# Substitutions in a nanobody against Gene 3 protein

The target, Gene 3 protein: MAQMQATHTIEGFLAVEVAPRAFVAENGHVLTRLSATKWGGGEGLEILNYEGPGTVEVSDEKLAEAQRASEVEAELRREVGKE

The starting nanobody, numbered sequentially along its chain: QVQLVESGGGSAQPGGSLRLSCAVSGSTSSIISAGWFRQAPGKQRELVARILAANNSENYADSVKGRFTISRDNGWNTVYLQSNSLKPEDSAVYYCNVISRSSIPGSARTYWGQGTQVTVSS

Computed backbone of the complex, before any changes:
Amino acid sequence: MAQMQATHTIEGFLAVEVAPRAFVAENGHVLTRLSATKWGGGEGLEILNYEGPGTVEVSDEKLAEAQRASEVEAELRREVGKE
Amino acid sequence: QVQLVESGGGSAQPGGSLRLSCAVSGSTSSIISAGWFRQAPGKQRELVARILAANNSENYADSVKGRFTISRDNGWNTVYLQSNSLKPEDSAVYYCNVISRSSIPGSARTYWGQGTQVTVSS
Repeated sequence: MAQMQATHTIEGFLAVEVAPRAFVAENGHVLTRLSATKWGGGEGLEILNYEGPGTVEVSDEKLAEAQRASEVEAELRREVGKE
Repeated sequence: QVQLVESGGGSAQPGGSLRLSCAVSGSTSSIISAGWFRQAPGKQRELVARILAANNSENYADSVKGRFTISRDNGWNTVYLQSNSLKPEDSAVYYCNVISRSSIPGSARTYWGQGTQVTVSS
């Protein structure tokens, strides 16, 4: 486990973007920008940029989950961009 | 701008209770959440509890679940932490935290109080 400096907020929780477009939030959720859109109903979850001293506890399991999710999202975004 | 002042810290015996308060002043319309953190000597500052403005969802550290309750009044003028069944390991400086939308689009900013000491005798 590691305490990582927060980079964003998601719905008011501190969160760390640990891989491109993938986050670990302080409430334990792993999200991507795509999954945040899907899970937030019509408008998606609010993701804001954050600069400050707040940290998020990130386990190795959550880090690995977020890295995998980032890779999946990157592939999906390449397919959409071809349209 | 938002300014935060904590109060309600002090000494307690094991099993006792303290109610921490965080007076919130300034422009509160952009608040998206409030929380309490704590830091003991030689340790990192850790989240204790957070409450969201949008839906009052609450999140707690595992070490305080069932013992601590975060709450707030309707105007975000005061945020509380009701700390019950206190243990010596709860001894720390407790900090109130507010996250708000900043004037920069797409950005959030946090505000911190100066902290209030909680000491639980061993």

Every structure and binding outcome here comes from prediction, and none has been measured.

## Trial 1: S107D

S107, in the binder's CDR3, only grazes the target's L48 and N49. Carrying S107D, the binder is predicted to bind about as strongly as the parent sequence, the best design so far. The aspartate makes the same marginal contact, so its charge probably has little to act on. Serine stays.

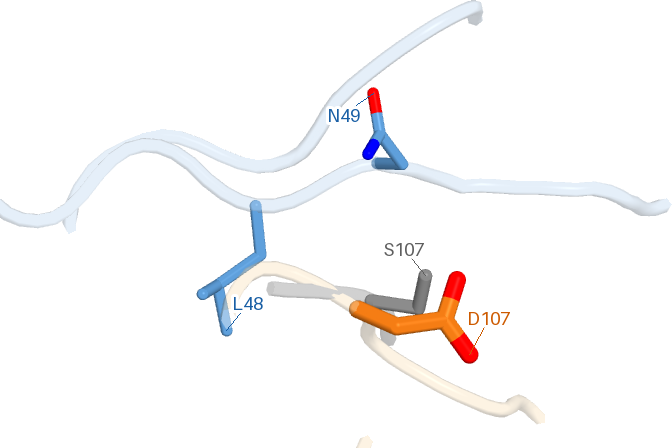
S107D beside the target's L48 and N49, with the old side chain gray, the new one orange and target residues blue. Dashes in these pictures mark polar contacts in a single prediction; only those that persist from model to model count as bonds in the text.

## Trial 2: L52I/S107R

L52 in CDR2 rests against the target's E11, G12 and F13, while S107 remains at the fringe. The L52I/S107R variant performs better than the parent sequence in the prediction, and both substitutions are carried forward.

I52 keeps G12 and F13 but leaves E11, and R107 merely brushes L48 and N49. These contacts do not explain the gain, and neither substitution can be credited alone.

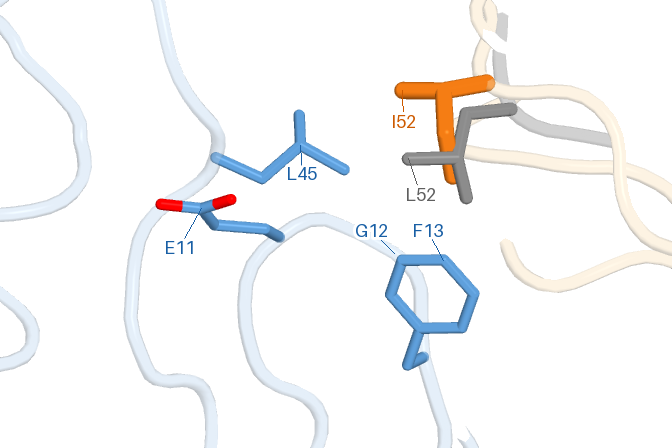
L52I with the target's E11, G12, F13 and L45.

## Trial 3: A108N

A108 in CDR3 lies against the target's T9 and L48, and its backbone hydrogen-bonds to that of N49. With A108N, predicted binding drops sharply and the substitution is discarded.

No reliable pose emerges, so the new contacts are unknown. Backbone pairing holds this position close to a target strand, probably leaving too little room for asparagine.

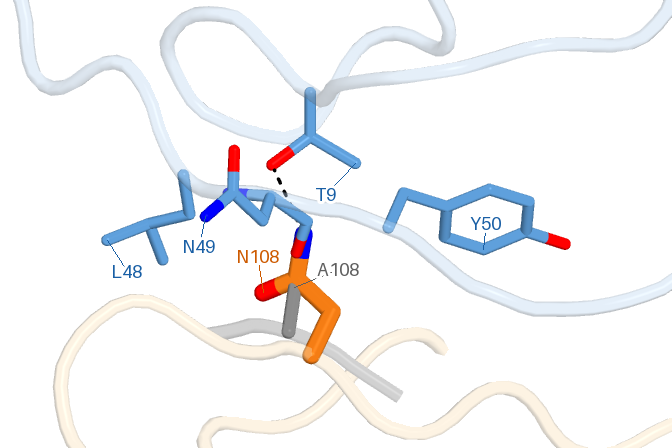
A108N with the target's T9, L48, N49 and Y50.

## Trial 4: R101W

R101 in CDR3 forms a salt bridge with the target's E46 in the starting design, but in the current parent it only skims L48. For R101W, the predicted outcome is a large loss of affinity, and arginine stays.

The variant cannot be placed confidently on the target. So light a contact hardly explains the loss, though a rigid, neutral ring may be a poor replacement for a flexible positive side chain near E46.

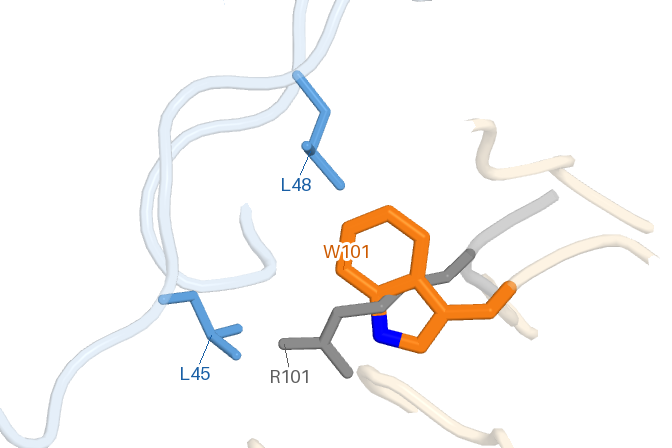
R101W overlaid on the parent's pose, with the target's L45 and L48.

## Trial 5: R50L

R50 in CDR2 leans on the target's F13 and E26 and forms a salt bridge with the latter. Carrying R50L, the binder is expected to interact far more weakly than the parent sequence, which is retained.

The model finds no dependable binding arrangement. Leucine has neither arginine's reach nor its charge, and probably leaves E26 without a partner.

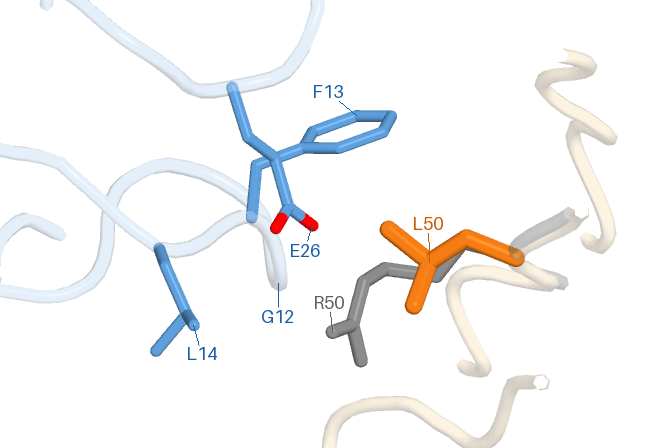
R50L overlaid on the parent's pose, with the target's G12, F13, L14 and E26.

## Trial 6: R50E/I52T/R101G/R107L

In CDR2, R50 pairs with the target's E26 and I52 covers G12 and F13. In CDR3, R101 and R107 sit loosely by L48, with R107 also near N49. The R50E/I52T/R101G/R107L variant is predicted to perform far worse than the parent sequence and is dropped.

Its pose is uncertain. Glutamate at 50 could repel E26, and the set removes much positive charge from a binder facing an acidic surface, but the individual effects cannot be separated.

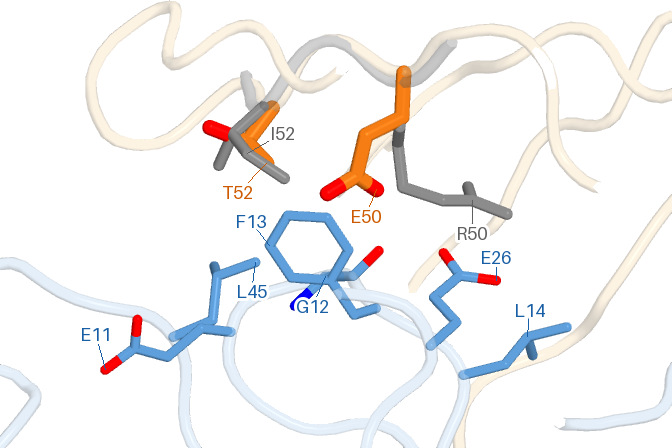
R50E and I52T overlaid on the parent's pose, with target residues including G12, F13 and E26.

## Trial 7: R101Y/R107G

Both CDR3 arginines touch the target only lightly, R101 at L48 and R107 at L48 and N49. If R101Y/R107G is applied, modelled binding falls steeply, so both arginines stay.

No trustworthy pose is found. Position 107 has already accepted serine, aspartate and arginine, which makes the aromatic ring at 101 the likelier cause, although glycine could also loosen the loop.

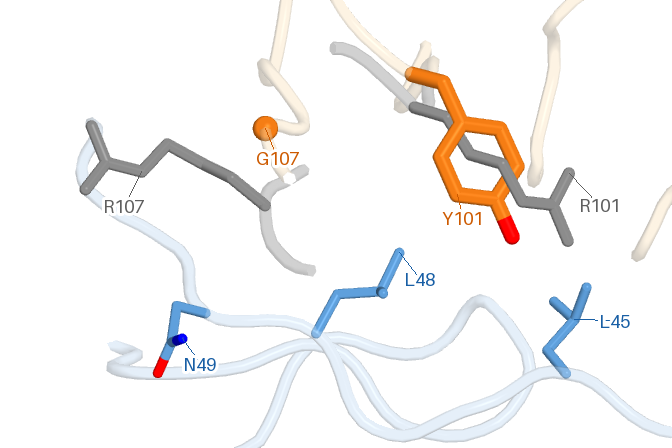
R101Y/R107G overlaid on the parent's pose, with the target's L45, L48 and N49.

## Trial 8: S33R

S33 in CDR1 sits against the target's G12 and hydrogen-bonds to its backbone. The prediction for S33R is a large gain of affinity, and this variant becomes the parent sequence.

R33 preserves the hydrogen bond while reaching L14 and forming a salt bridge with E26. Arginine likely suits the spot because its long stem can lie along a hydrophobic residue while its tip meets an acid.

The wider interface shifts too. The binder's I32, I99 and R101 gain packing against the target's T9, Y50 and E46, respectively, while its Q44, L47 and R50 lose packing against Q3, E26 and F13.

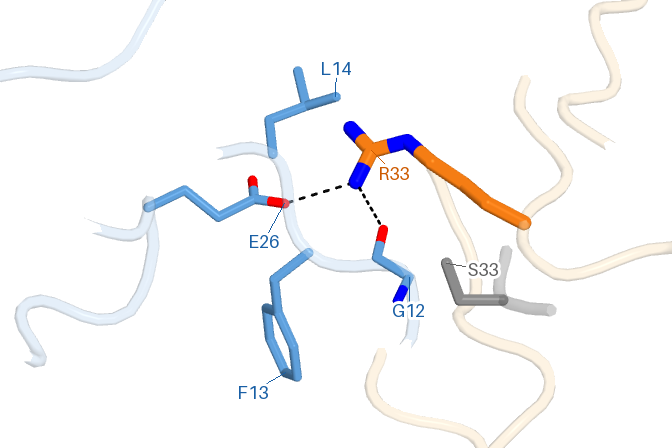
S33R with the target's G12, F13, L14 and E26.

## Trial 9: R50Y/R101I

The binder's R50 and R101 now form salt bridges with the target's E26 and E46, respectively. Carrying R50Y/R101I, the binder has a far weaker predicted interaction than the parent sequence, and the pair is rejected.

The complex cannot be modelled with confidence. Neither replacement can form a salt bridge, a plausible cause that fits the earlier losses at both positions.

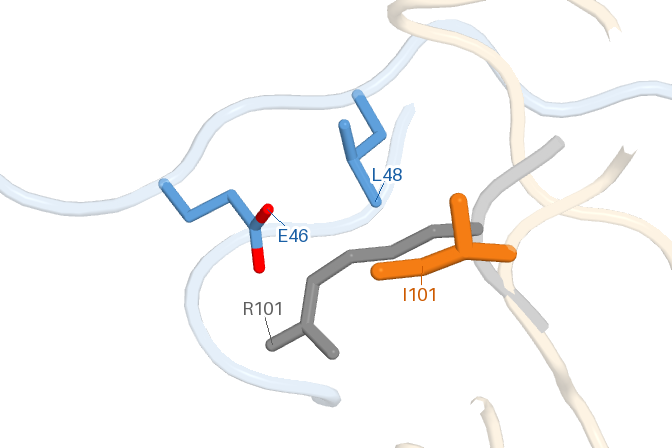
R101I with the target's E46 and L48.

## Trial 10: T110D

T110 in CDR3 hovers beside the target's loop from Y50 to P53, making little contact. The T110D variant is computed to perform better than the parent sequence and replaces it.

D110 settles against Y50 and hydrogen-bonds to it. A carboxylate is a good hydrogen-bond acceptor, and this specific partnership probably explains why a negative charge helps here despite the acidic target.

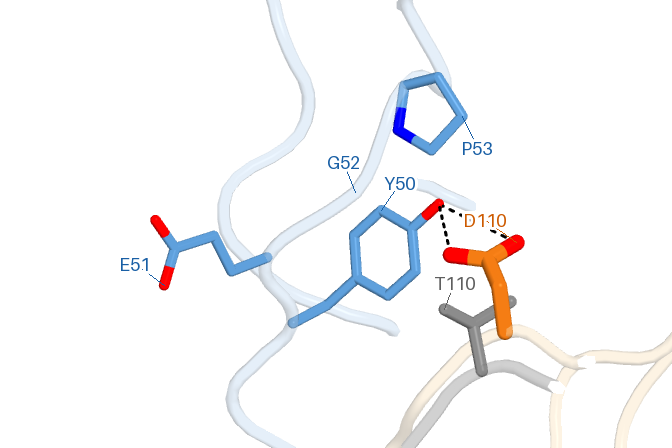
T110D with the target's Y50, E51, G52 and P53.

## Trial 11: R33L

The binder's R33 links the target's G12 backbone, L14 and E26. With R33L, expected binding goes down a long way, and arginine is kept.

No convincing pose remains. Leucine might still meet L14, but its side chain offers neither a hydrogen bond nor a charge. Since even serine supports a modelled complex, the position appears to need polar character.

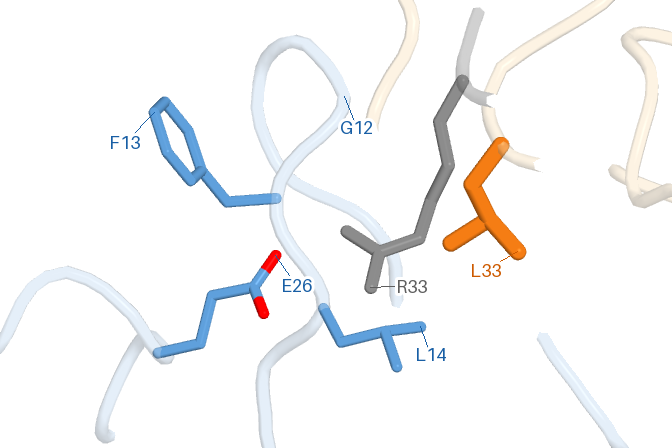
R33L with the target's G12, F13, L14 and E26.

## Trial 12: I32A/D110G

I32 in CDR1 contacts the target's T9 and G12, and D110 hydrogen-bonds to Y50. For I32A/D110G, the predicted result is a major loss of affinity, leaving the parent sequence unchanged.

The binder's placement becomes unreliable. Alanine offers less packing surface and glycine has no side chain to engage Y50, so either or both could be responsible.

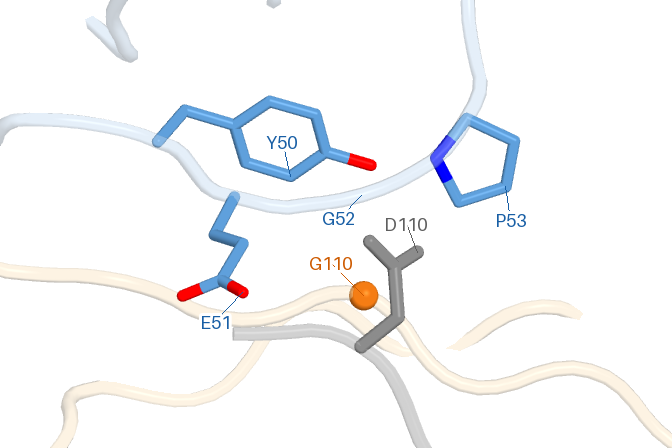
D110G with the target's Y50, E51, G52 and P53.

## Trial 13: I32L/A54R/N55W/A108S

I32 rests on the target's T9 and G12. In CDR2, A54 and N55 scarcely reach E11 and F13, respectively, while A108 in CDR3 contacts L48 and the N49 backbone. Carrying I32L/A54R/N55W/A108S, the binder is predicted to interact more strongly than the parent sequence, and all four are adopted.

R54 forms a salt bridge with E11 and a hydrogen bond to the G44 backbone. W55 spreads across E11, F13, W39 and L45, a largely hydrophobic patch suited to a broad ring. S108 keeps alanine's contacts and adds a hydrogen bond to T9. L32 retains only glancing contacts, and the binder's I99 gains packing on L14. The expanded CDR2 surface is a plausible source of the gain, but no variant isolates it.

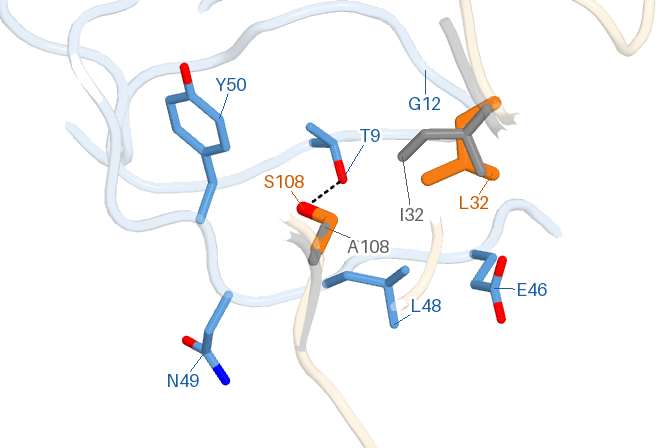
A108S and I32L with target residues including T9, G12, L48 and N49.

## Trial 14: S57K/E58T/G106N/S108A

In CDR2, S57 grazes the target's F13 and E58 has no lasting contact. In CDR3, G106 and S108 pair with the N49 backbone, and S108 also engages T9 and L48. The S57K/E58T/G106N/S108A variant performs on par with the parent sequence in the prediction and is not adopted.

K57 and T58 remain peripheral. N106 keeps the pairing and adds another backbone-mediated hydrogen bond to N49, while A108 gives up the bond to T9 and the binder's I99 leaves L14. Small effects may cancel, but serine at 108 appears dispensable.

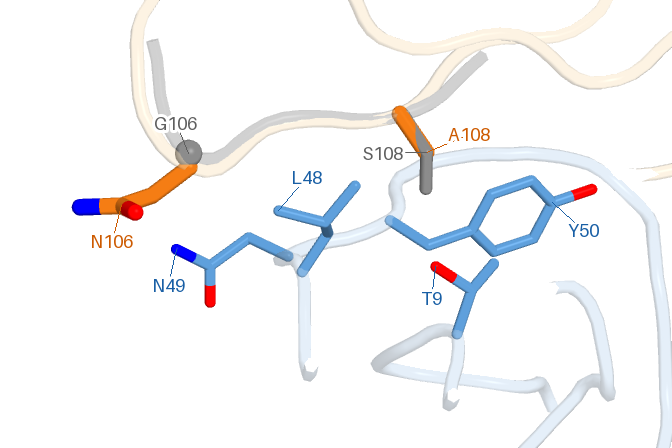
S108A and G106N with the target's T9, L48, N49 and Y50.

## Trial 15: I99P/R101P/S108R/D110S

These CDR3 positions all engage the target: I99 at L14 and Y50, R101 at E46, S108 at T9, L48 and N49, and D110 at Y50. If I99P/R101P/S108R/D110S is applied, computed binding declines drastically, and the set is discarded.

There is no credible pose to inspect. The prolines may distort the loop and arginine may crowd position 108, while the E46 salt bridge is no longer possible. Any of these could contribute.

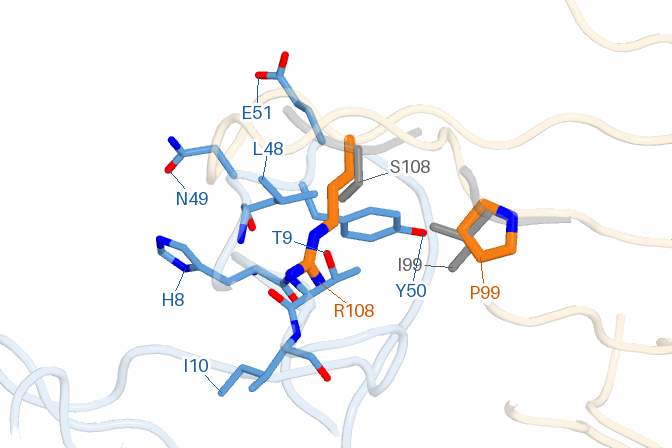
S108R and I99P overlaid on the parent's pose, with target residues including T9, L48, N49 and Y50.

## Trial 16: N56G

N56 in CDR2 makes no persistent contact with the target. For N56G, the predicted outcome is essentially no change in affinity, and asparagine stays. Glycine makes no steady contact either, suggesting that this side chain matters little to the interface.

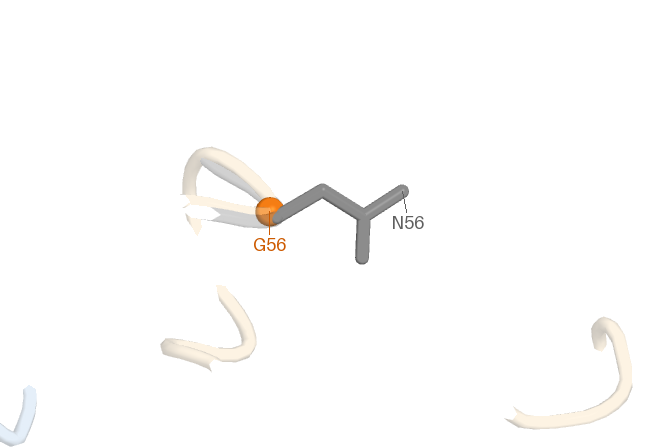
N56G, with no target residue near enough to be drawn.

## The resulting design

The best design comes from trial 13 and carries I32L/S33R/L52I/A54R/N55W/S107R/A108S/T110D. It is predicted to bind far better than the starting nanobody, with a confidently modelled interface.

Its sequence: QVQLVESGGGSAQPGGSLRLSCAVSGSTSSILRAGWFRQAPGKQRELVARIIARWNSENYADSVKGRFTISRDNGWNTVYLQSNSLKPEDSAVYYCNVISRSSIPGRSRDYWGQGTQVTVSS

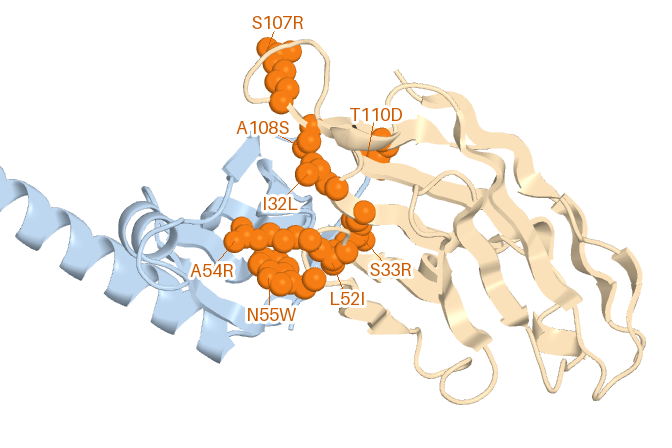
The whole final complex, with the target pale blue, the binder pale orange and side chains that differ from the start as orange spheres.

## What this target wants from a binder

The predictions favor long, positive side chains facing the target's glutamates: binder R33 at E26, R54 at E11 and R101 at E46. R33 has the clearest support, from single substitutions in both directions. The binder's R50 is also worth keeping: although it is not among the final design's main contacts, every variant replacing it fares far worse.

Hydrophobic packing complements these charges, with binder I52 on the target's G12 and F13, W55 on the F13, W39 and L45 patch, and I99 on L14 and Y50. In CDR3, the models favor backbone pairing of positions 106 and 108 with the target's N49, a small alanine or serine at 108, and aspartate at 110 to hydrogen-bond with Y50.

The predictions argue against hydrophobic replacements for the binder's R33, R50 or R101, larger side chains at 108 and, less certainly, prolines in CDR3. Binder positions 56 to 58 and 107 make little contact and appear more tolerant of change.